Antibody Fv substitutions against a Deinococcus thioredoxin family protein

The target was a thioredoxin family protein from Deinococcus, possibly a single domain of the full protein, and the binder was an antibody Fv.

Target sequence: MPVTRLEICTEHLSIEVREALLDAVWNALRISPGMVTADGNVELALAQCDPDIRPEDAPLVRVDGQEFRNVTPERLVTLMKRWSR

Starting design: VH: EVQLVESGGGLVQPGGSLRLSCAASGFIFTYKAMNWVRQAPGKGLEWVGEIMTLGNDYTTHYAESVKGRFTISRDDSKNSLYLQMNSLKTEDTAVYYCARIEFGIVGGSYPDYLMDPWGQGTTVTVSS VL: DIVMTQTPLSLSVTPGQPASISCKSSQSLLRSENKNVLNWVLQKPGQSPQRLIYEASKRASGVPDRFSGSGSGTDFTLKISRVEAEDVGVYYCMQLTQPPTFGQGTKLEIK

The site comprised a helix bearing Glu19, Leu22, Asp23, Trp26 and Asn27, the following loop from Arg30 to Ala38, and a few neighbors such as Leu46 in a strand. It thus offered charges of both signs, nonpolar side chains and loop backbone.

Binder residues are labeled heavy or light, and all others belong to the target. Numbering is sequential along each chain and follows no antibody scheme. Nothing was measured: the structures and all effects on binding were computed, and are at best plausible estimates.

1. The first step combined heavy Ala33His/light Arg31Ile and ranked worse than the starting design. It put an imidazole ring in place of a methyl group in CDR-H1 and removed a positive charge from CDR-L1. Neither design could be placed reliably on the target, so no contact explained the result.

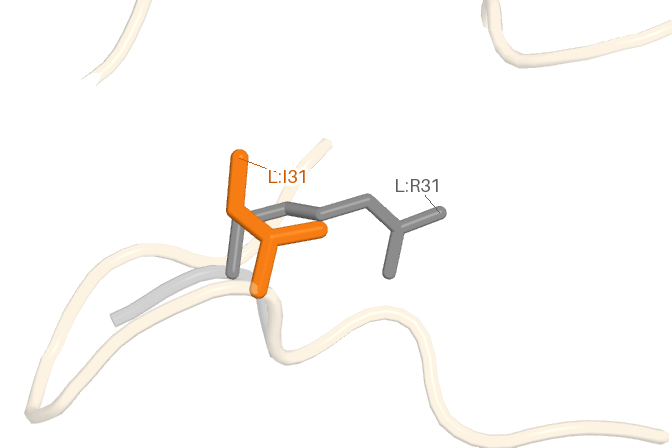
Light Arg31Ile, with the old binder laid onto the new pose and no target residue near enough to draw; close-ups show old side chains in gray, new ones in orange and target residues in blue. The close-ups each come from a single predicted structure, whose polar contacts are dashed; the discussion ignores those that don't recur across predictions.

2. Heavy Phe103Pro was disfavored by the calculation relative to the start. Proline removed an aromatic ring from CDR-H3 and would have restricted its backbone. Either effect might have mattered, but the binding geometry was uncertain both before and after.

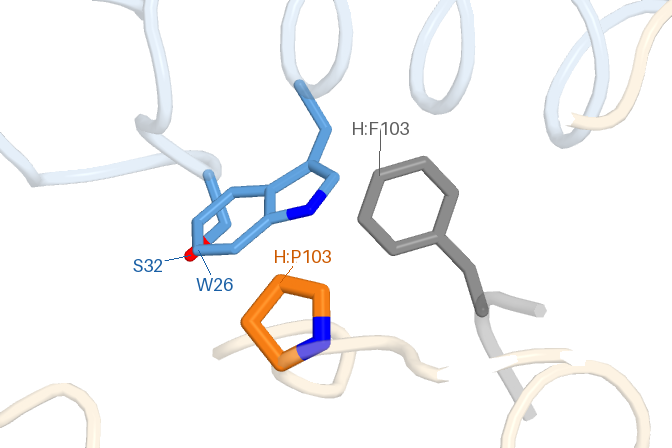
Heavy Phe103Pro near target Trp26 and Ser32, with the old binder laid onto the new pose.

3. With light Lys35Tyr, the design ranked worse than the start. A flexible, positively charged side chain in CDR-L1 became a neutral aromatic one. The orientation of the Fv remained unsettled, leaving the cause open.

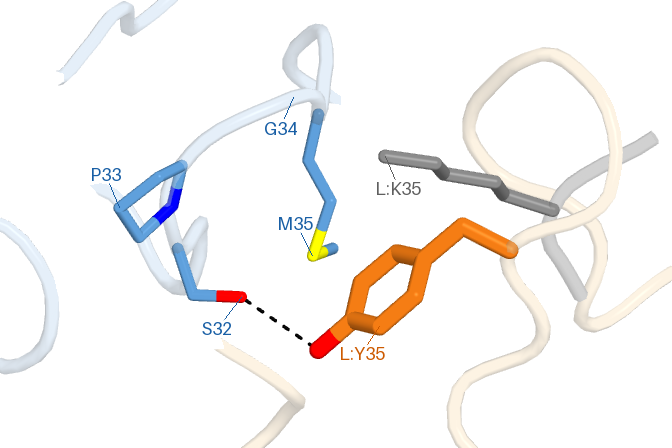
Light Lys35Tyr beside target Ser32, Pro33, Gly34 and Met35.

4. Heavy Tyr31Gln was also disfavored, and the start remained the best design so far. Glutamine kept some capacity for hydrogen bonding in CDR-H1 but gave up the flat ring. There were no dependable contacts to compare.

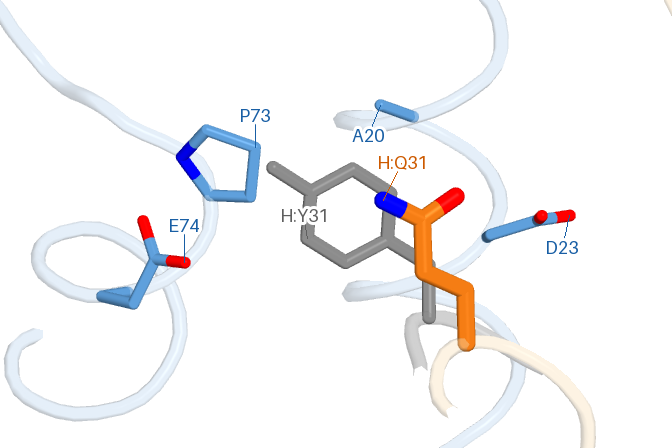
Heavy Tyr31Gln with target Ala20, Asp23, Pro73 and Glu74.

5. Heavy Met52Ile improved the modelled interface and was carried forward. The Fv now took a well-defined position, in which this CDR-H2 isoleucine rested against Asn27 near the end of the target helix. Isoleucine is shorter and less flexible than methionine, and its particular shape may have provided a steadier seat.

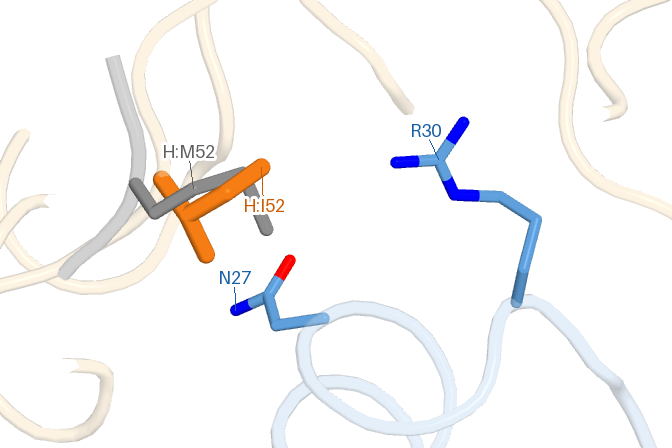
Heavy Met52Ile beside target Asn27 and Arg30.

6. Heavy Tyr110Phe ranked far worse than the best design so far. The CDR-H3 tyrosine had lain against Pro33 and Leu46, whereas the phenylalanine variant had no reliable placement. Since only a hydroxyl group was removed, a polar role seemed likely, although those packing contacts did not reveal one.

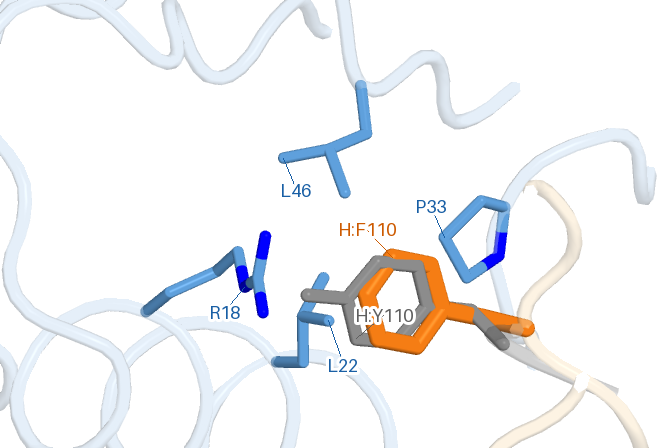
Heavy Tyr110Phe among target Arg18, Leu22, Pro33 and Leu46.

7. The pair heavy Phe103Val/light Glu33Asp was strongly disfavored. The phenylalanine had covered Glu19, Leu22 and Asp23 on the helix, while light Glu33 in CDR-L1 had made no consistent contact. The variant's position became uncertain. Valine may have been too short to cover the helix, but an indirect effect of the light-chain substitution could not be excluded.

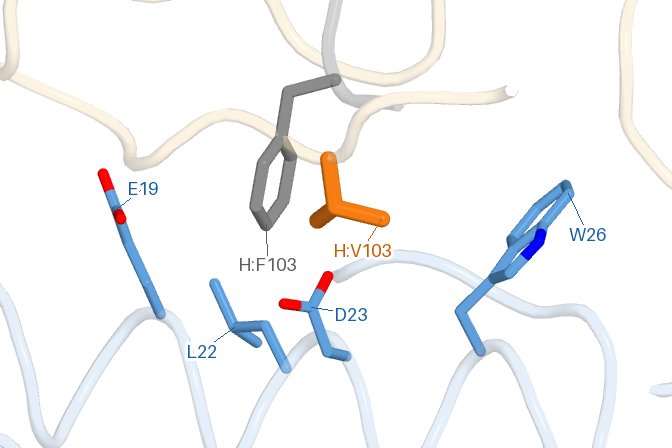
Heavy Phe103Val with target Glu19, Leu22, Asp23 and Trp26.

8. With heavy Pro111Gly the modelled interface improved greatly, and the substitution was kept. The CDR-H3 proline had only grazed target Ser32, whereas glycine formed a backbone hydrogen bond to it. Glycine has the amide hydrogen that proline lacks and allows many more conformations, so the loop probably settled more comfortably. Elsewhere, heavy Tyr110 gained packing and a hydrogen bond with Glu19, heavy Asn56 met Val77, and heavy Phe103 lost its packing against Leu22.

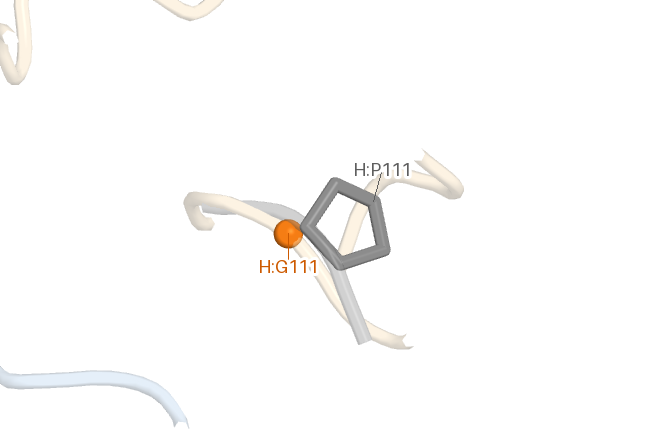
Heavy Pro111Gly, with no target residue near enough to draw.

9. Heavy Asp112Tyr, made on this new background, ranked far worse. The aspartate in CDR-H3 had sat against Met35, and with tyrosine the complex was no longer well defined. Although aromatic rings often pair well with methionine, there may have been too little room here, or a need for the carboxylate.

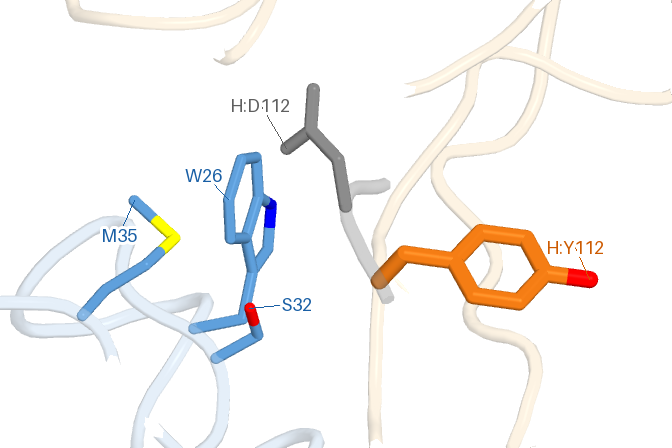
Heavy Asp112Tyr near target Trp26, Ser32 and Met35.

10. After heavy Tyr31Ser/heavy Ile52Leu, the modelled interface deteriorated sharply. The tyrosine had made only marginal contact with Asp23, and the isoleucine had packed against Asn27; the variant had no dependable orientation. Leucine differs from isoleucine only in its branching, so shape may have mattered, but the simultaneous loss of the ring prevented blaming either substitution alone.

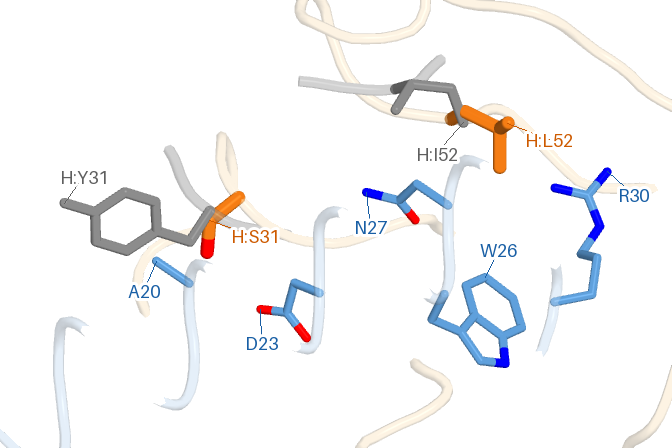
Heavy Tyr31Ser/heavy Ile52Leu with target Ala20, Asp23, Trp26, Asn27 and Arg30.

11. Light Arg31Glu was heavily disfavored by the calculation. The arginine had lain along Met35 and Ala38, its backbone hydrogen-bonded to that of Val36. After the charge reversal, the Fv could not be placed with confidence. Glutamate could in principle make the same backbone bond, which suggested that arginine's length or charge helped hold the two loops together.

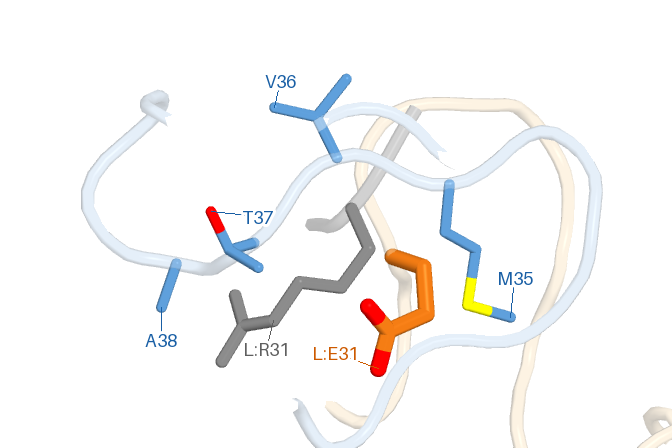
Light Arg31Glu beside target Met35, Val36, Thr37 and Ala38.

12. Light Ser32Gly left the ranking essentially unchanged and was not retained. In CDR-L1, faint contacts with Gly34 and Met35 gave way to a faint one with Val36. Light Lys35 lost a hydrogen bond to the Pro33 backbone but gained packing against Gly34, and light Glu55 reached Met35. These small shifts apparently balanced out.

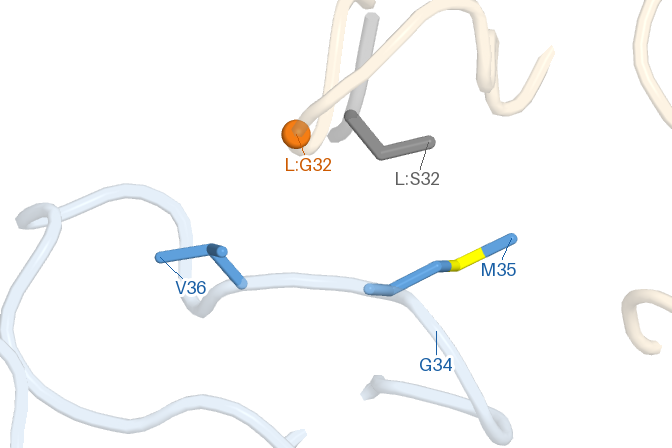
Light Ser32Gly with target Gly34, Met35 and Val36.

13. Heavy Ile52His ranked far worse than the best design so far. Histidine still packed against Asn27, so the contacts did not account for the drop. Together with the methionine and leucine variants, the result suggested a preference for isoleucine's compact, beta-branched shape.

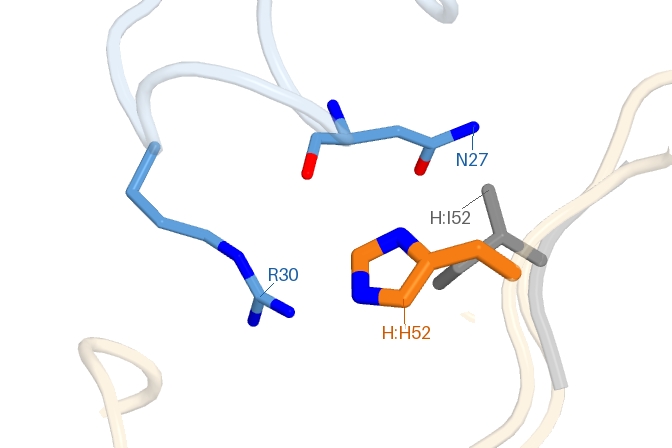
Heavy Ile52His next to target Asn27 and Arg30.

14. Heavy Phe103Ile/light Thr97Ala was favored by the calculation, and both substitutions were carried forward. The phenylalanine had packed against Glu19, whereas isoleucine merely brushed Leu22 and Pro33. In CDR-L3, alanine gave up the threonine's slight contact with Arg30. Light Lys35 exchanged its hydrogen bond to the Pro33 backbone for packing against Gly34, and heavy Glu102 came close to the like-charged Glu19. These contacts offered no clear reason for the gain, and neither substitution was tested alone.

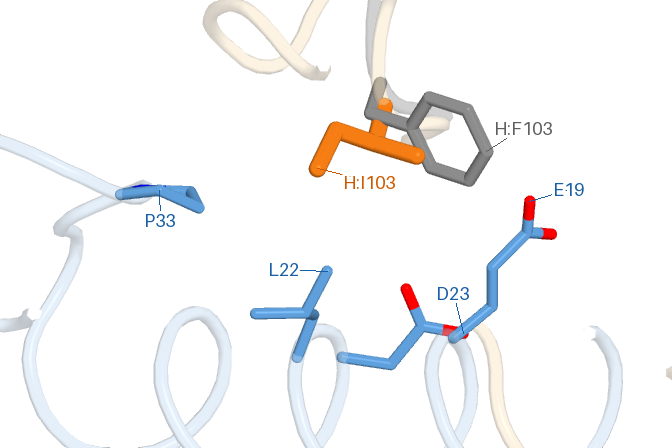
Heavy Phe103Ile among target Glu19, Leu22, Asp23 and Pro33.

15. Heavy Asp112Met caused a large deterioration in the modelled interface. By this stage the aspartate both packed against Met35 and hydrogen-bonded to target Ser32. Methionine preserved the packing but lost the bond. As with tyrosine earlier, the likely inference was that this position needed a short, polar acceptor more than additional nonpolar surface.

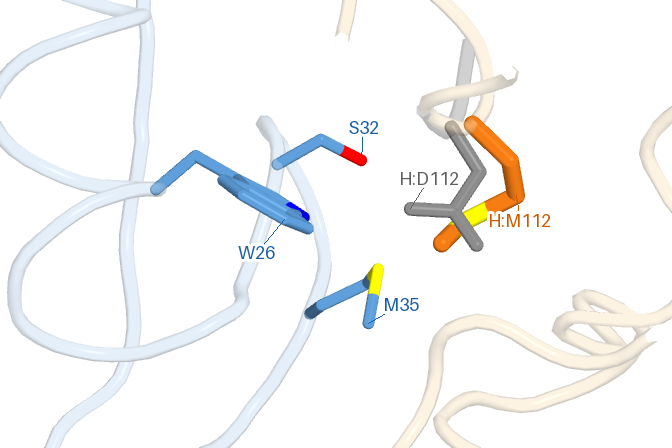
Heavy Asp112Met beside target Trp26, Ser32 and Met35.

16. The combination heavy Glu50Tyr/light Lys35Trp ranked far worse. The CDR-H2 glutamate had formed a salt bridge with Arg30, and the lysine had rested on Gly34 and Met35. With two aromatic replacements, no trustworthy arrangement emerged. Loss of the charge pair and crowding of the target loop were both plausible causes.

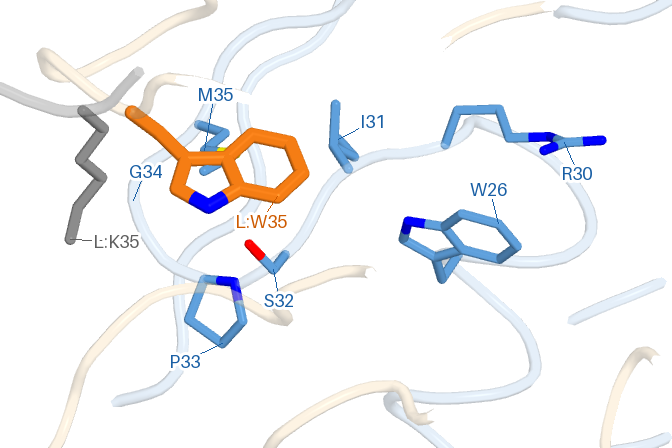
Light Lys35Trp with target Trp26 and Arg30 through Met35, the variant laid onto the earlier design's pose.

17. Light Ser32Trp/light Lys35Leu was strongly disfavored. In the best design so far, the serine hydrogen-bonded to the Gly34 backbone while the lysine lay against Gly34 and Met35. The variant's contacts could not be assigned reliably. A bulkier, more hydrophobic CDR-L1 may have been a poor match for the loop's polar backbone, though the two effects were not separated.

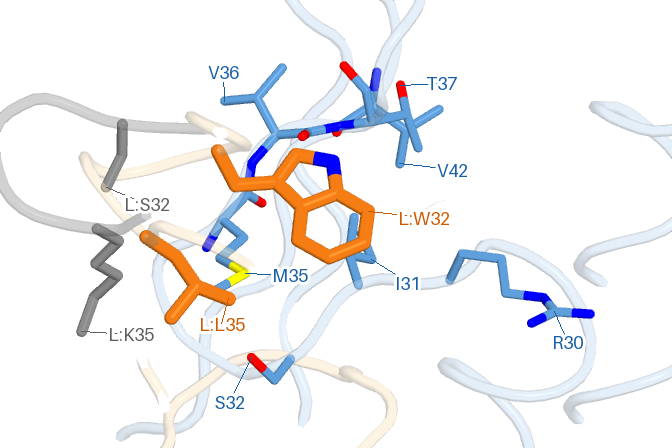
Light Ser32Trp/light Lys35Leu near target Arg30, Ile31, Ser32, Met35 and Val36, the variant laid onto the earlier design's pose.

18. With heavy Asp112Lys/light Glu55Arg, the modelled interface deteriorated severely. The aspartate and the CDR-L2 glutamate had both packed against Met35, and the aspartate had also hydrogen-bonded to target Ser32. Reversing both charges left the binding geometry undefined. Lysine could not have replaced aspartate as an acceptor, in keeping with the other substitutions there, but the arginine may also have contributed.

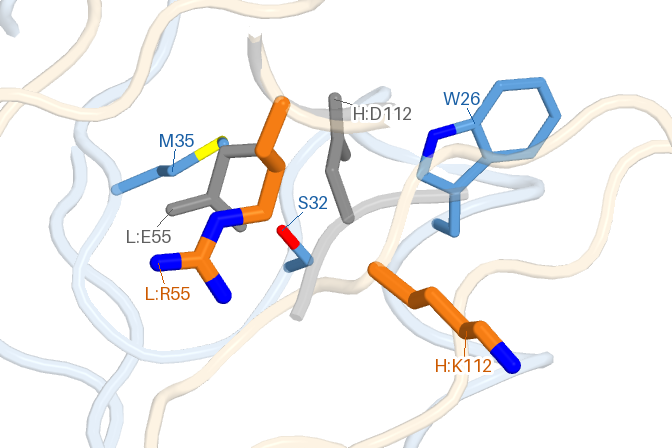
Heavy Asp112Lys/light Glu55Arg with target Trp26, Ser32 and Met35, the variant laid onto the earlier design's pose.

The best design overall was that of step 14, carrying heavy Met52Ile/heavy Phe103Ile/heavy Pro111Gly/light Thr97Ala. It ranked far better than the start, and its interface was predicted with confidence.

Final design: VH: EVQLVESGGGLVQPGGSLRLSCAASGFIFTYKAMNWVRQAPGKGLEWVGEIITLGNDYTTHYAESVKGRFTISRDDSKNSLYLQMNSLKTEDTAVYYCARIEIGIVGGSYGDYLMDPWGQGTTVTVSS VL: DIVMTQTPLSLSVTPGQPASISCKSSQSLLRSENKNVLNWVLQKPGQSPQRLIYEASKRASGVPDRFSGSGSGTDFTLKISRVEAEDVGVYYCMQLAQPPTFGQGTKLEIK

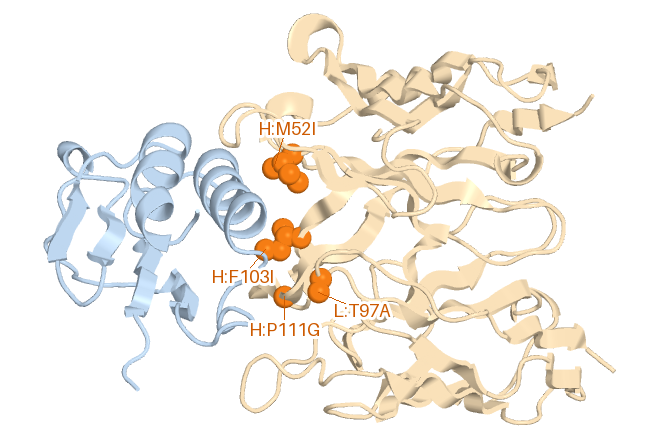
The whole final complex, with the target in pale blue, the binder in pale orange and the side chains that differ from the start as orange spheres.

Against the target helix, the predictions favored tyrosines that combined packing with hydrogen bonding. Heavy Tyr110 lay against Arg18, Glu19, Leu22 and Leu46 and bonded to Glu19, while heavy Tyr113 covered Asp23, Trp26 and target Ser32 and bonded to Asp23 and the helix backbone. Heavy Ile101 and light Leu96 added nonpolar contact with Trp26, and salt bridges joined heavy Lys32 to Asp23 and heavy Glu50 to Arg30. Of these binder residues, only heavy Tyr110 was varied alone. Isoleucine was preferred at heavy position 52, opposite Asn27, whereas heavy Ile103 and light Ala97 were supported only as a pair.

Along the target loop, the predictions favored glycine at heavy position 111 and aspartate at heavy position 112, both bonded to target Ser32, and arginine at light position 31 against Met35 and Ala38. Light Ser32, light Lys35, light Val37 and light Glu55 completed the surface around Gly34 and Met35. For predicted binding, the changes to avoid were removal of the heavy Tyr110 hydroxyl, proline at heavy position 103 or 111, histidine at heavy position 52, and bulky or oppositely charged replacements around Met35.